Scientist: Which surface of the target does the binder cover?

Colleague: It covers a helical face of a Granulicatella acylphosphatase, along with neighbouring loops and strands. Exposed aromatic side chains sit there among glutamines and arginines.

Scientist: The binder is an antibody Fv, numbered sequentially along each chain.

The target is: MITRQIRVWGRVQGVGFRFFTQQLAIQLEITGTVQNKMDGSVLAVAQGEPNAVNRFIERVKASTSPYGRVDRYEECSLMDAPLFTKFEII

The starting design is: VH: EVQLLESGGGVVQPGGSLRLSCAASGFTLSDHVMNWVRQAPGRGLEWVSAIIQDEDDTYYADSVKGRFTISRDNSKNTLYLQMNSLRAEDTAVYYCAKKDFEVGPDGTGQLKGYWGQGTLVTVSS VL: DIVMTQSPLSLPVTPGEPASISCRSSQSLLHLDVLTMLDWYLQKPGQSPQLLIYLASNRASGVPDRFSGSGSGTDFTLKISRVEAEDVGVYYCMQIKQLPPTFGQGTRLEIK

Here is the predicted structure of the unmutated complex.
Amino acid sequence: MITRQIRVWGRVQGVGFRFFTQQLAIQLEITGTVQNKMDGSVLAVAQGEPNAVNRFIERVKASTSPYGRVDRYEECSLMDAPLFTKFEII
Amino acid sequence: EVQLLESGGGVVQPGGSLRLSCAASGFTLSDHVMNWVRQAPGRGLEWVSAIIQDEDDTYYADSVKGRFTISRDNSKNTLYLQMNSLRAEDTAVYYCAKKDFEVGPDGTGQLKGYWGQGTLVTVSS
Amino acid sequence: DIVMTQSPLSLPVTPGEPASISCRSSQSLLHLDVLTMLDWYLQKPGQSPQLLIYLASNRASGVPDRFSGSGSGTDFTLKISRVEAEDVGVYYCMQIKQLPPTFGQGTRLEIK
């Protein structure tokens, strides 16, 4: 079980990005969070089986919303993440 | 409470113009994708136009491209559809609509659709 | 544009009997290899459309469990296990995979 973080910029707010990201997480059995940030970015934290987390991260880079567009991203591993029991929009 | 209220419909000659308005309340209009959808009498639904952020992110059905312009006035929280060069086939009830992603108490997101009551546009000679 | 084709266009049913409505897309509605980008709407007589099913199989809030959606790729089905009088109206499928979103032509469900 691993935890990774990805932050995306672009047309990522107001397009249902958080909702589609949560639906993706449910299908891939990922726990964690997704939130809008004040700079217009979306921040996702994904915890789960390593292959599933990596699939989740790659799909987020391709925009989870069909109306969205990811222009750039930053990602990292989280070493001290808490245990997540569900995938929440916060 | 989210509400959408269309106005500006009426009877107009072919080649004429109308501007439809959709007054929004209960949310900030600029934070959402907004749509116009129309329905000719006795016919099905046809998507017409959407605005995502501003005039640079506008989209149109081929049937109205070049004749219709979607816009919004954020100070009035109002969506517009400027319709020029109207044709008989543009006769329809016009709805403004949005989909919203609401977060429940447990962090679960929901897809919810909101539609106005519609405004009738009749293009008749 | 993605063309959405519904069948049948008219569906007379006897109350209490099942009903099935098909929708086909001109290209796959699968997004990110996992999400099926299809919604179903019901427009009851004299009303604005209402969301019934989203992402092919999820019931919207307040939709009875006699409604179910299924399918993937290009072929989709809405089923009503036991039709009730209040289910009368026109059913539309709608793809949301790409802009412009597009509707099927509608299926009129009527009590016979």

Colleague: All the structures and binding outcomes we discuss come from computation, not measurement. Each variant is compared with the reference, the best design up to that point.

Scientist: What happens with heavy-chain T108->K + L111->M and light-chain L35->N?

Colleague: They bring a large predicted loss, with no reliable pose. In the reference, heavy-chain T108 grazes target Q22, heavy-chain L111 rests on target F19, and light-chain L35 lies against target Q23. Disturbing both packed leucines may be costly, but the edits cannot be separated.

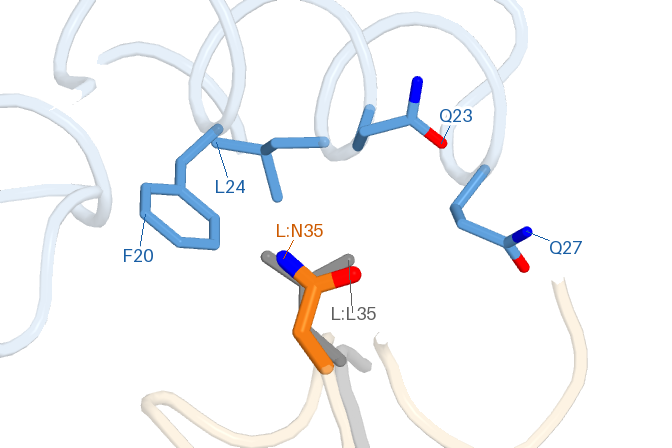
Light-chain L35->N, overlaid on the earlier pose near target F20, Q23, L24 and Q27, with the old side chain gray, the new orange and the target blue. Here and below, any dashes link polar atoms that lie close in one sampled model; a bond that most other predictions lack is treated as absent in the text.

Scientist: And light-chain I96->T, in CDR-L3?

Colleague: It is predicted to improve binding and becomes the reference. Isoleucine only brushes target F20, P66 and Y67, and the smaller, polar threonine brushes just P66. Light-chain V34 gains packing on target Q27, while light-chain L99 loses its packing on Y67. Less bulk may let the loops settle differently.

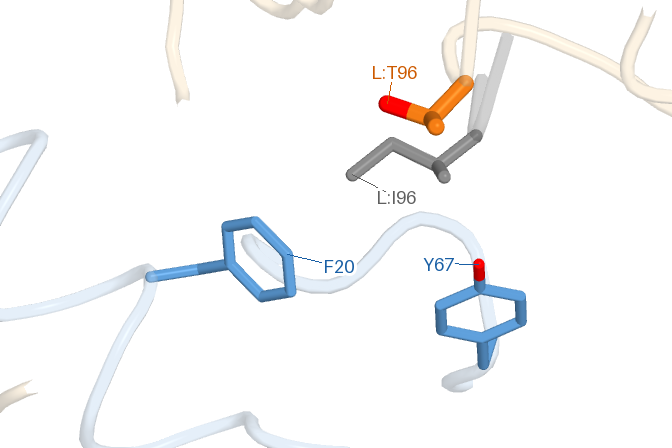
Light-chain I96->T beside target F20 and Y67.

Scientist: What about heavy-chain D106->W with light-chain L35->F?

Colleague: Predicted binding is sharply reduced, and the pose becomes uncertain. In the reference, heavy-chain D106 makes a backbone hydrogen bond to target K86, and light-chain L35 meets target Q23. Either large ring could crowd its surroundings.

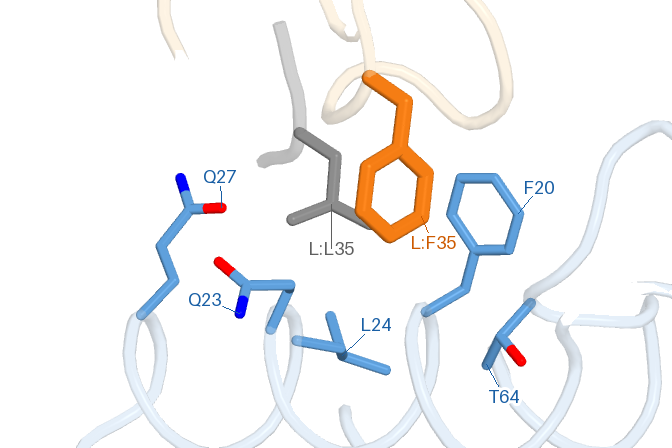
Light-chain L35->F among target F20, Q23, L24, Q27 and T64.

Scientist: How does heavy-chain G109->S fare with light-chain Y54->L + L55->H?

Colleague: The modelled interface deteriorates badly, leaving no dependable pose. The heavy-chain G109 backbone normally bonds to target Q22. Light-chain Y54, a framework residue, and L55 in CDR-L2 both cover target F19, with L55 also reaching Q23. The edits plausibly weaken this hydrophobic cover or strain CDR-H3.

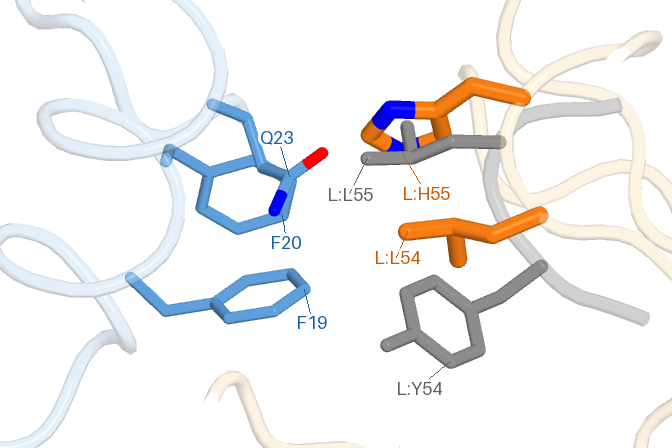
Light-chain Y54->L + L55->H by target F19, F20 and Q23.

Scientist: Take heavy-chain D31->L + L111->G and light-chain N58->I.

Colleague: That is a poorer predicted binder. Heavy-chain position 31 skims target G14 before and after, as light-chain position 58 does target Q23. Glycine at heavy-chain 111 gives up the packing on target F19, a likely cost, though contacts also shift around target S63 and Y67.

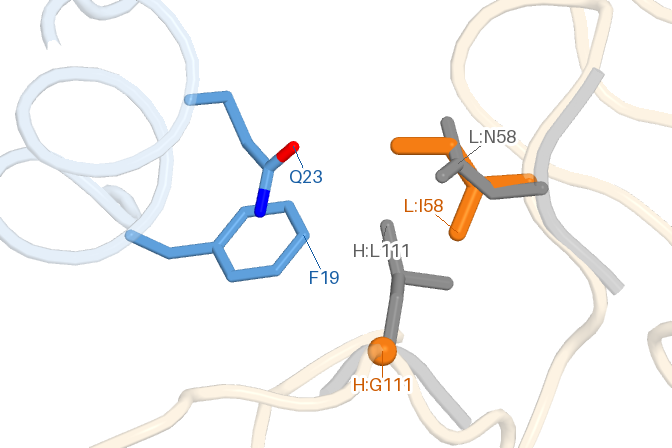
Heavy-chain L111->G and light-chain N58->I near target F19 and Q23.

Scientist: What of heavy-chain V103->T with light-chain L32->F + L55->I?

Colleague: They are predicted to impair binding severely, and no trustworthy pose emerges. All three original residues pack: heavy-chain V103 on target I89, light-chain L32 on target R59 and T64, and light-chain L55 on target F19 and Q23. Added polarity, bulk or altered branching could each spoil the fit.

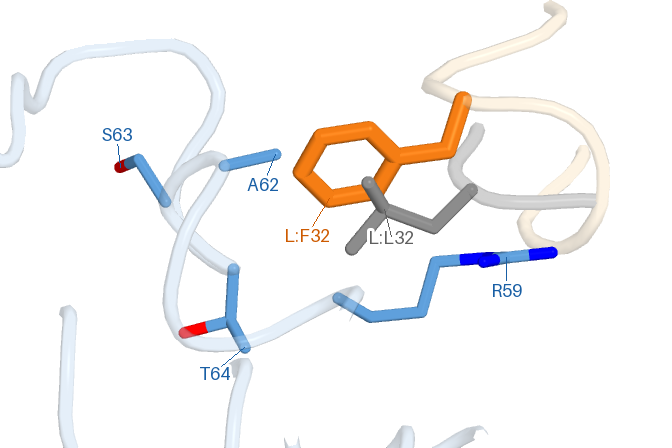
Light-chain L32->F beside target R59, A62, S63 and T64.

Scientist: Now heavy-chain V103->P + T108->R, with light-chain P101->L?

Colleague: The modelled interface improves, and all three are kept. Proline preserves the packing on target I89 and may stiffen CDR-H3. Arginine, like threonine, only grazes target Q22, while the new leucine just reaches target Y67. Heavy-chain V33 gains packing on target V15, and heavy-chain D106 loses its bond to target K86. No single edit can take the credit.

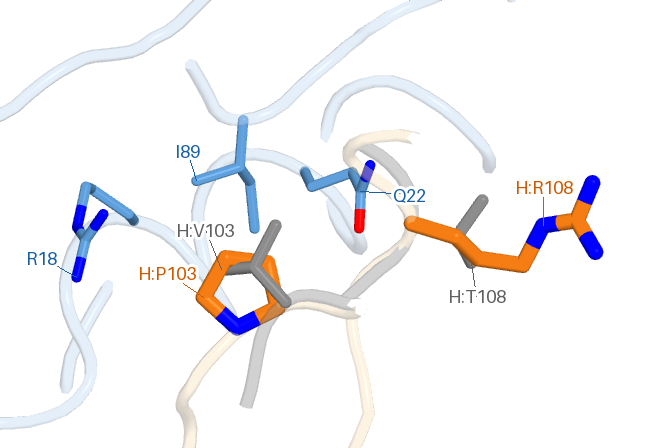
Heavy-chain V103->P + T108->R near target R18, Q22 and I89.

Scientist: How about heavy-chain R108->F + L111->F and light-chain Y54->L?

Colleague: The predicted loss is large. Phenylalanine at heavy-chain 108 lightly touches target Q22, Q23 and I26, and the other two positions still pack on target F19. Heavy-chain V33 loses its packing on target V15, but contacts form elsewhere, so the size of the drop is unexplained.

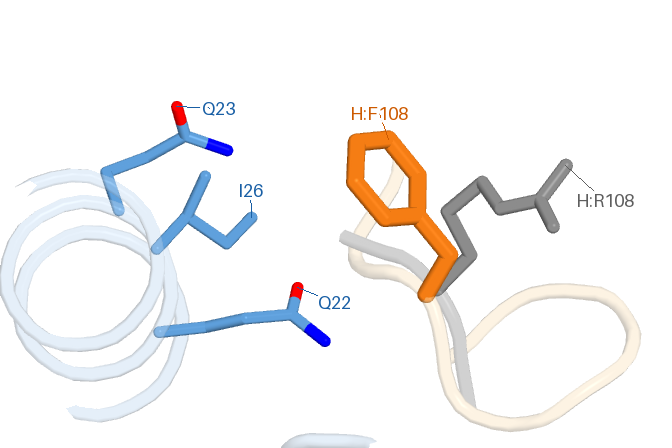
Heavy-chain R108->F beside target Q22, Q23 and I26.

Scientist: And heavy-chain R108->V with light-chain Y54->L?

Colleague: This is a much poorer predicted binder. Valine still brushes target Q22, leucine still meets target F19, and light-chain N58 even gains a hydrogen bond to target Q23. Leucine may be an inadequate substitute for tyrosine's flat ring, although losing the arginine could matter too.

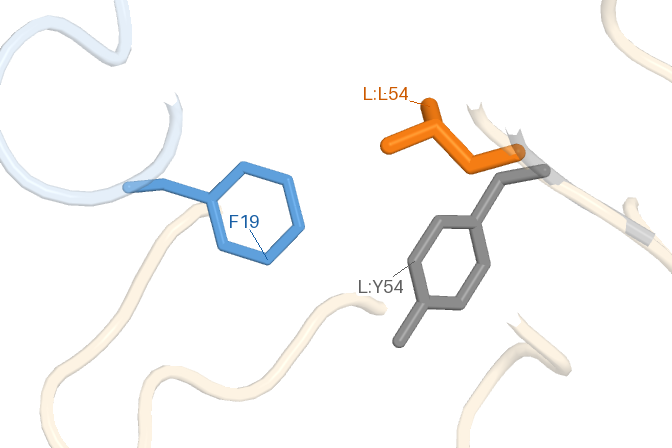
Light-chain Y54->L against target F19.

Scientist: What do heavy-chain Q110->E + G113->A do in CDR-H3?

Colleague: They give a predicted gain and join the reference. Heavy-chain position 110 only skims target F19 with either residue, and 113 has no lasting target contact. Contacts don't explain the gain; alanine might steady the loop, or the added charge might help.

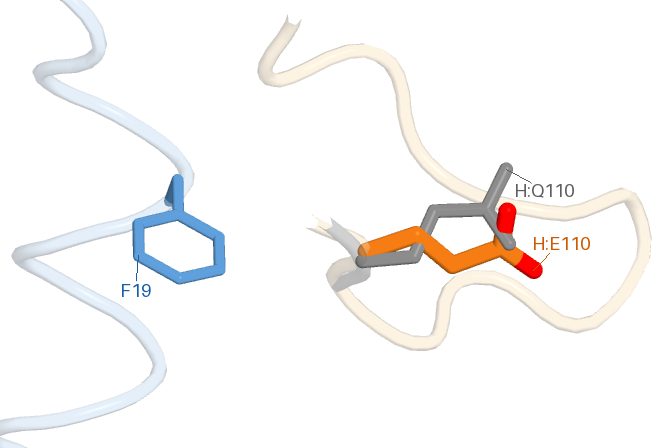
Heavy-chain Q110->E near target F19.

Scientist: Consider heavy-chain I52->G + E55->V + E102->D.

Colleague: Predicted binding is greatly reduced. Glycine in CDR-H2 removes the packing of heavy-chain I52 on target R11 and Y67. Aspartate, a carbon shorter than glutamate, loses the salt bridge to target R18. Heavy-chain position 55 makes no stable contact either way, so the other two are likelier causes.

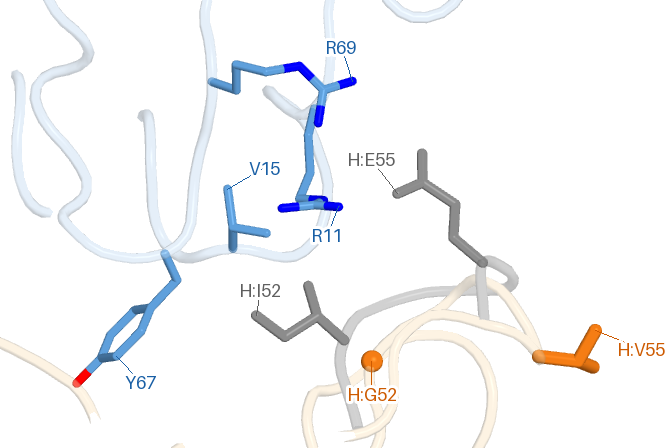
Heavy-chain I52->G + E55->V near target R11, V15, Y67 and R69.

Scientist: What about heavy-chain F101->Y alone?

Colleague: Predicted binding is essentially unchanged, so the reference stays. Both rings pack from CDR-H3 onto target G16, F19 and F20. The hydroxyl seems to fit without adding anything.

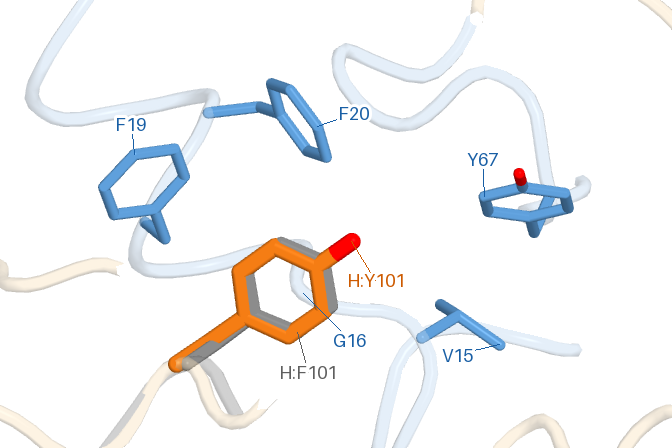
Heavy-chain F101->Y among target V15, G16, F19, F20 and Y67.

Scientist: And heavy-chain Q53->D, in CDR-H2?

Colleague: The modelled interface is about as good as before, and the edit is not kept. Aspartate still lies against target R11 but loses glutamine's hydrogen bond to the target Q13 backbone. An acid near an arginine does not guarantee a salt bridge.

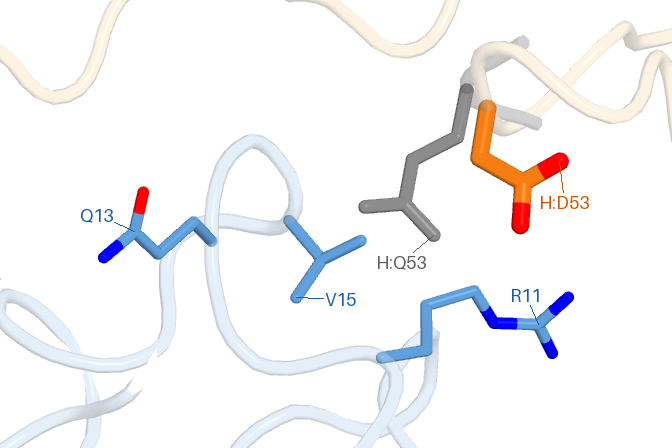
Heavy-chain Q53->D by target R11, Q13 and V15.

Scientist: How does heavy-chain F101->P do with light-chain V34->L + L55->G?

Colleague: There is a steep predicted loss and no convincing pose. Proline removes the ring covering target G16, F19 and F20, and glycine removes the side chain on target F19 and Q23. Stripping F19 of both partners probably matters more than enlarging the valine on target Q27.

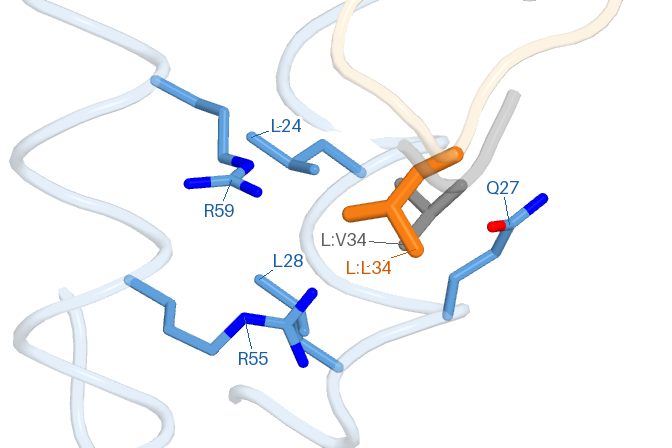
Light-chain V34->L near target L24, Q27, L28, R55 and R59.

Scientist: What about light-chain L32->M + L35->M + L55->H?

Colleague: The modelled interface deteriorates markedly. Methionine at light-chain 32 keeps its backbone bond to target R59 but trades target L24 for A62. The other methionine adds target F20, and histidine swaps target Q23 for F20. Contacts remain plentiful, so the leucines may simply fit better than flexible or polar replacements.

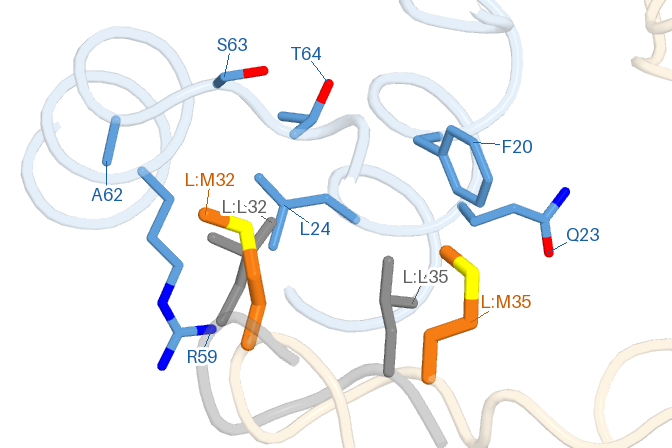
Light-chain L32->M + L35->M among target F20, Q23, L24, R59, A62, S63 and T64.

Scientist: Take heavy-chain E55->D + D57->E + F101->L.

Colleague: The set is predicted to impair binding greatly. The new aspartate grazes target R69, and the glutamate keeps the salt bridge to target R11 while adding one to R69. Leucine, however, leaves target G16 and F20 for R18 and I89, retaining F19. Heavy-chain E102, P103 and G107 lose their respective contacts with target R18, I89 and Q22, suggesting that CDR-H3 shifts without its ring.

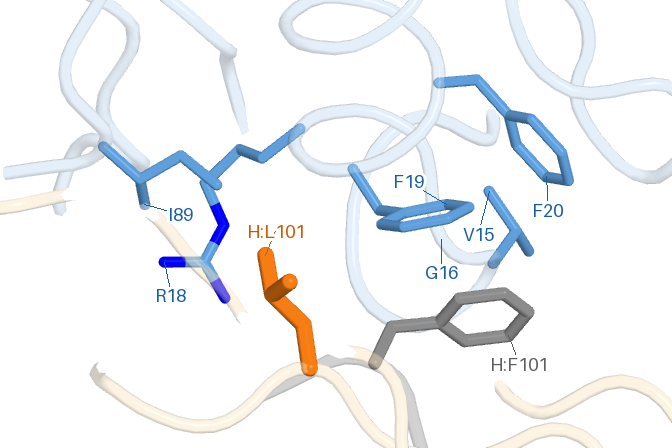
Heavy-chain F101->L amid target V15, G16, R18, F19, F20 and I89.

Scientist: And heavy-chain K99->Y with light-chain M37->L + L99->F?

Colleague: Predicted binding is improved, and this becomes the reference. Phenylalanine in CDR-L3 packs on target Y67, which leucine only brushed. Leucine in CDR-L1 keeps target P66 but releases F20, and heavy-chain position 99 stays clear of the target. Light-chain T96 gains a backbone hydrogen bond to Y67, and heavy-chain F101 reaches target V15, though heavy-chain V33 leaves Y67. Aromatic packing on Y67 may help, but it is not isolated.

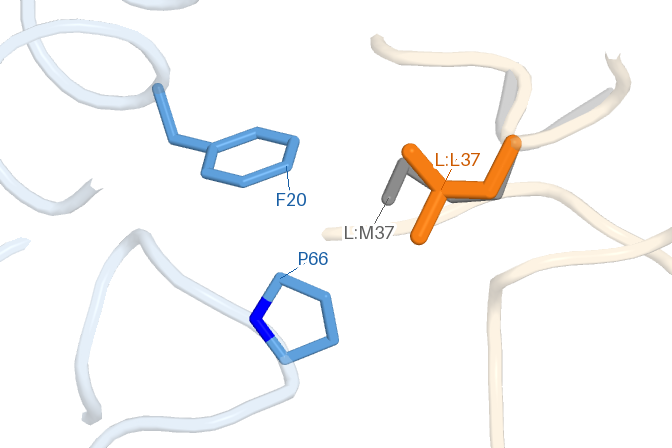
Light-chain M37->L beside target F20 and P66.

Scientist: What does heavy-chain G107->S do?

Colleague: It makes no real difference to predicted binding and is not kept. Serine preserves the backbone hydrogen bonds to target Q22 and I89 and adds packing on target E88. The backbone appears to do the work here.

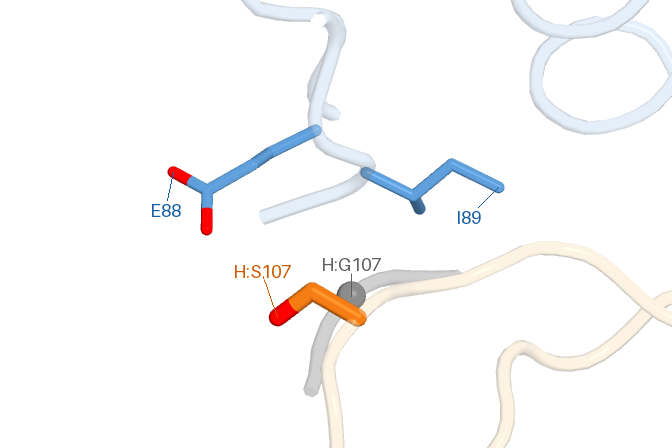
Heavy-chain G107->S by target E88 and I89.

Scientist: Which design is best overall?

Colleague: The one carrying heavy-chain K99->Y + V103->P + T108->R + Q110->E + G113->A and light-chain M37->L + I96->T + L99->F + P101->L. It is a far better predicted binder than the start, with a confidently modelled interface.

Its sequence is: VH: EVQLLESGGGVVQPGGSLRLSCAASGFTLSDHVMNWVRQAPGRGLEWVSAIIQDEDDTYYADSVKGRFTISRDNSKNTLYLQMNSLRAEDTAVYYCAKYDFEPGPDGRGELKAYWGQGTLVTVSS VL: DIVMTQSPLSLPVTPGEPASISCRSSQSLLHLDVLTLLDWYLQKPGQSPQLLIYLASNRASGVPDRFSGSGSGTDFTLKISRVEAEDVGVYYCMQTKQFPLTFGQGTRLEIK

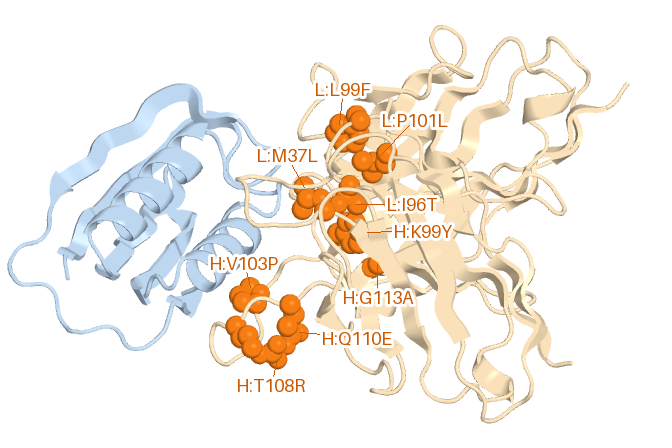
The final complex, with the target pale blue, the binder pale orange and side chains that differ from the start as orange spheres.

Scientist: So what does this target want from a binder?

Colleague: The predictions favor hydrophobic cover over target F19: phenylalanine or tyrosine at heavy-chain 101, leucine at heavy-chain 111, and light-chain Y54 and L55. Light-chain L32, V34 and L35 extend that cover across target Q23, L24 and Q27. Target P66 and Y67 suit nonpolar partners such as light-chain L37 and F99 and heavy-chain I52, with a small threonine at light-chain 96.

Around the edge, the favored design has acids that reach arginines: heavy-chain D57 to target R11, heavy-chain E102 to target R18, and light-chain D33 to target R59. The heavy-chain backbone at 107 and 109 bonds to target Q22, while heavy-chain 107 and a compact P103 hold target I89.

The predictions argue against stripping side chains from around target F19, reshaping the packed leucines, or shortening heavy-chain I52 and E102, although that evidence comes from combined edits. They favor refining the rim and the loops while preserving the central packing, since extra contacts alone do not make a better predicted binder.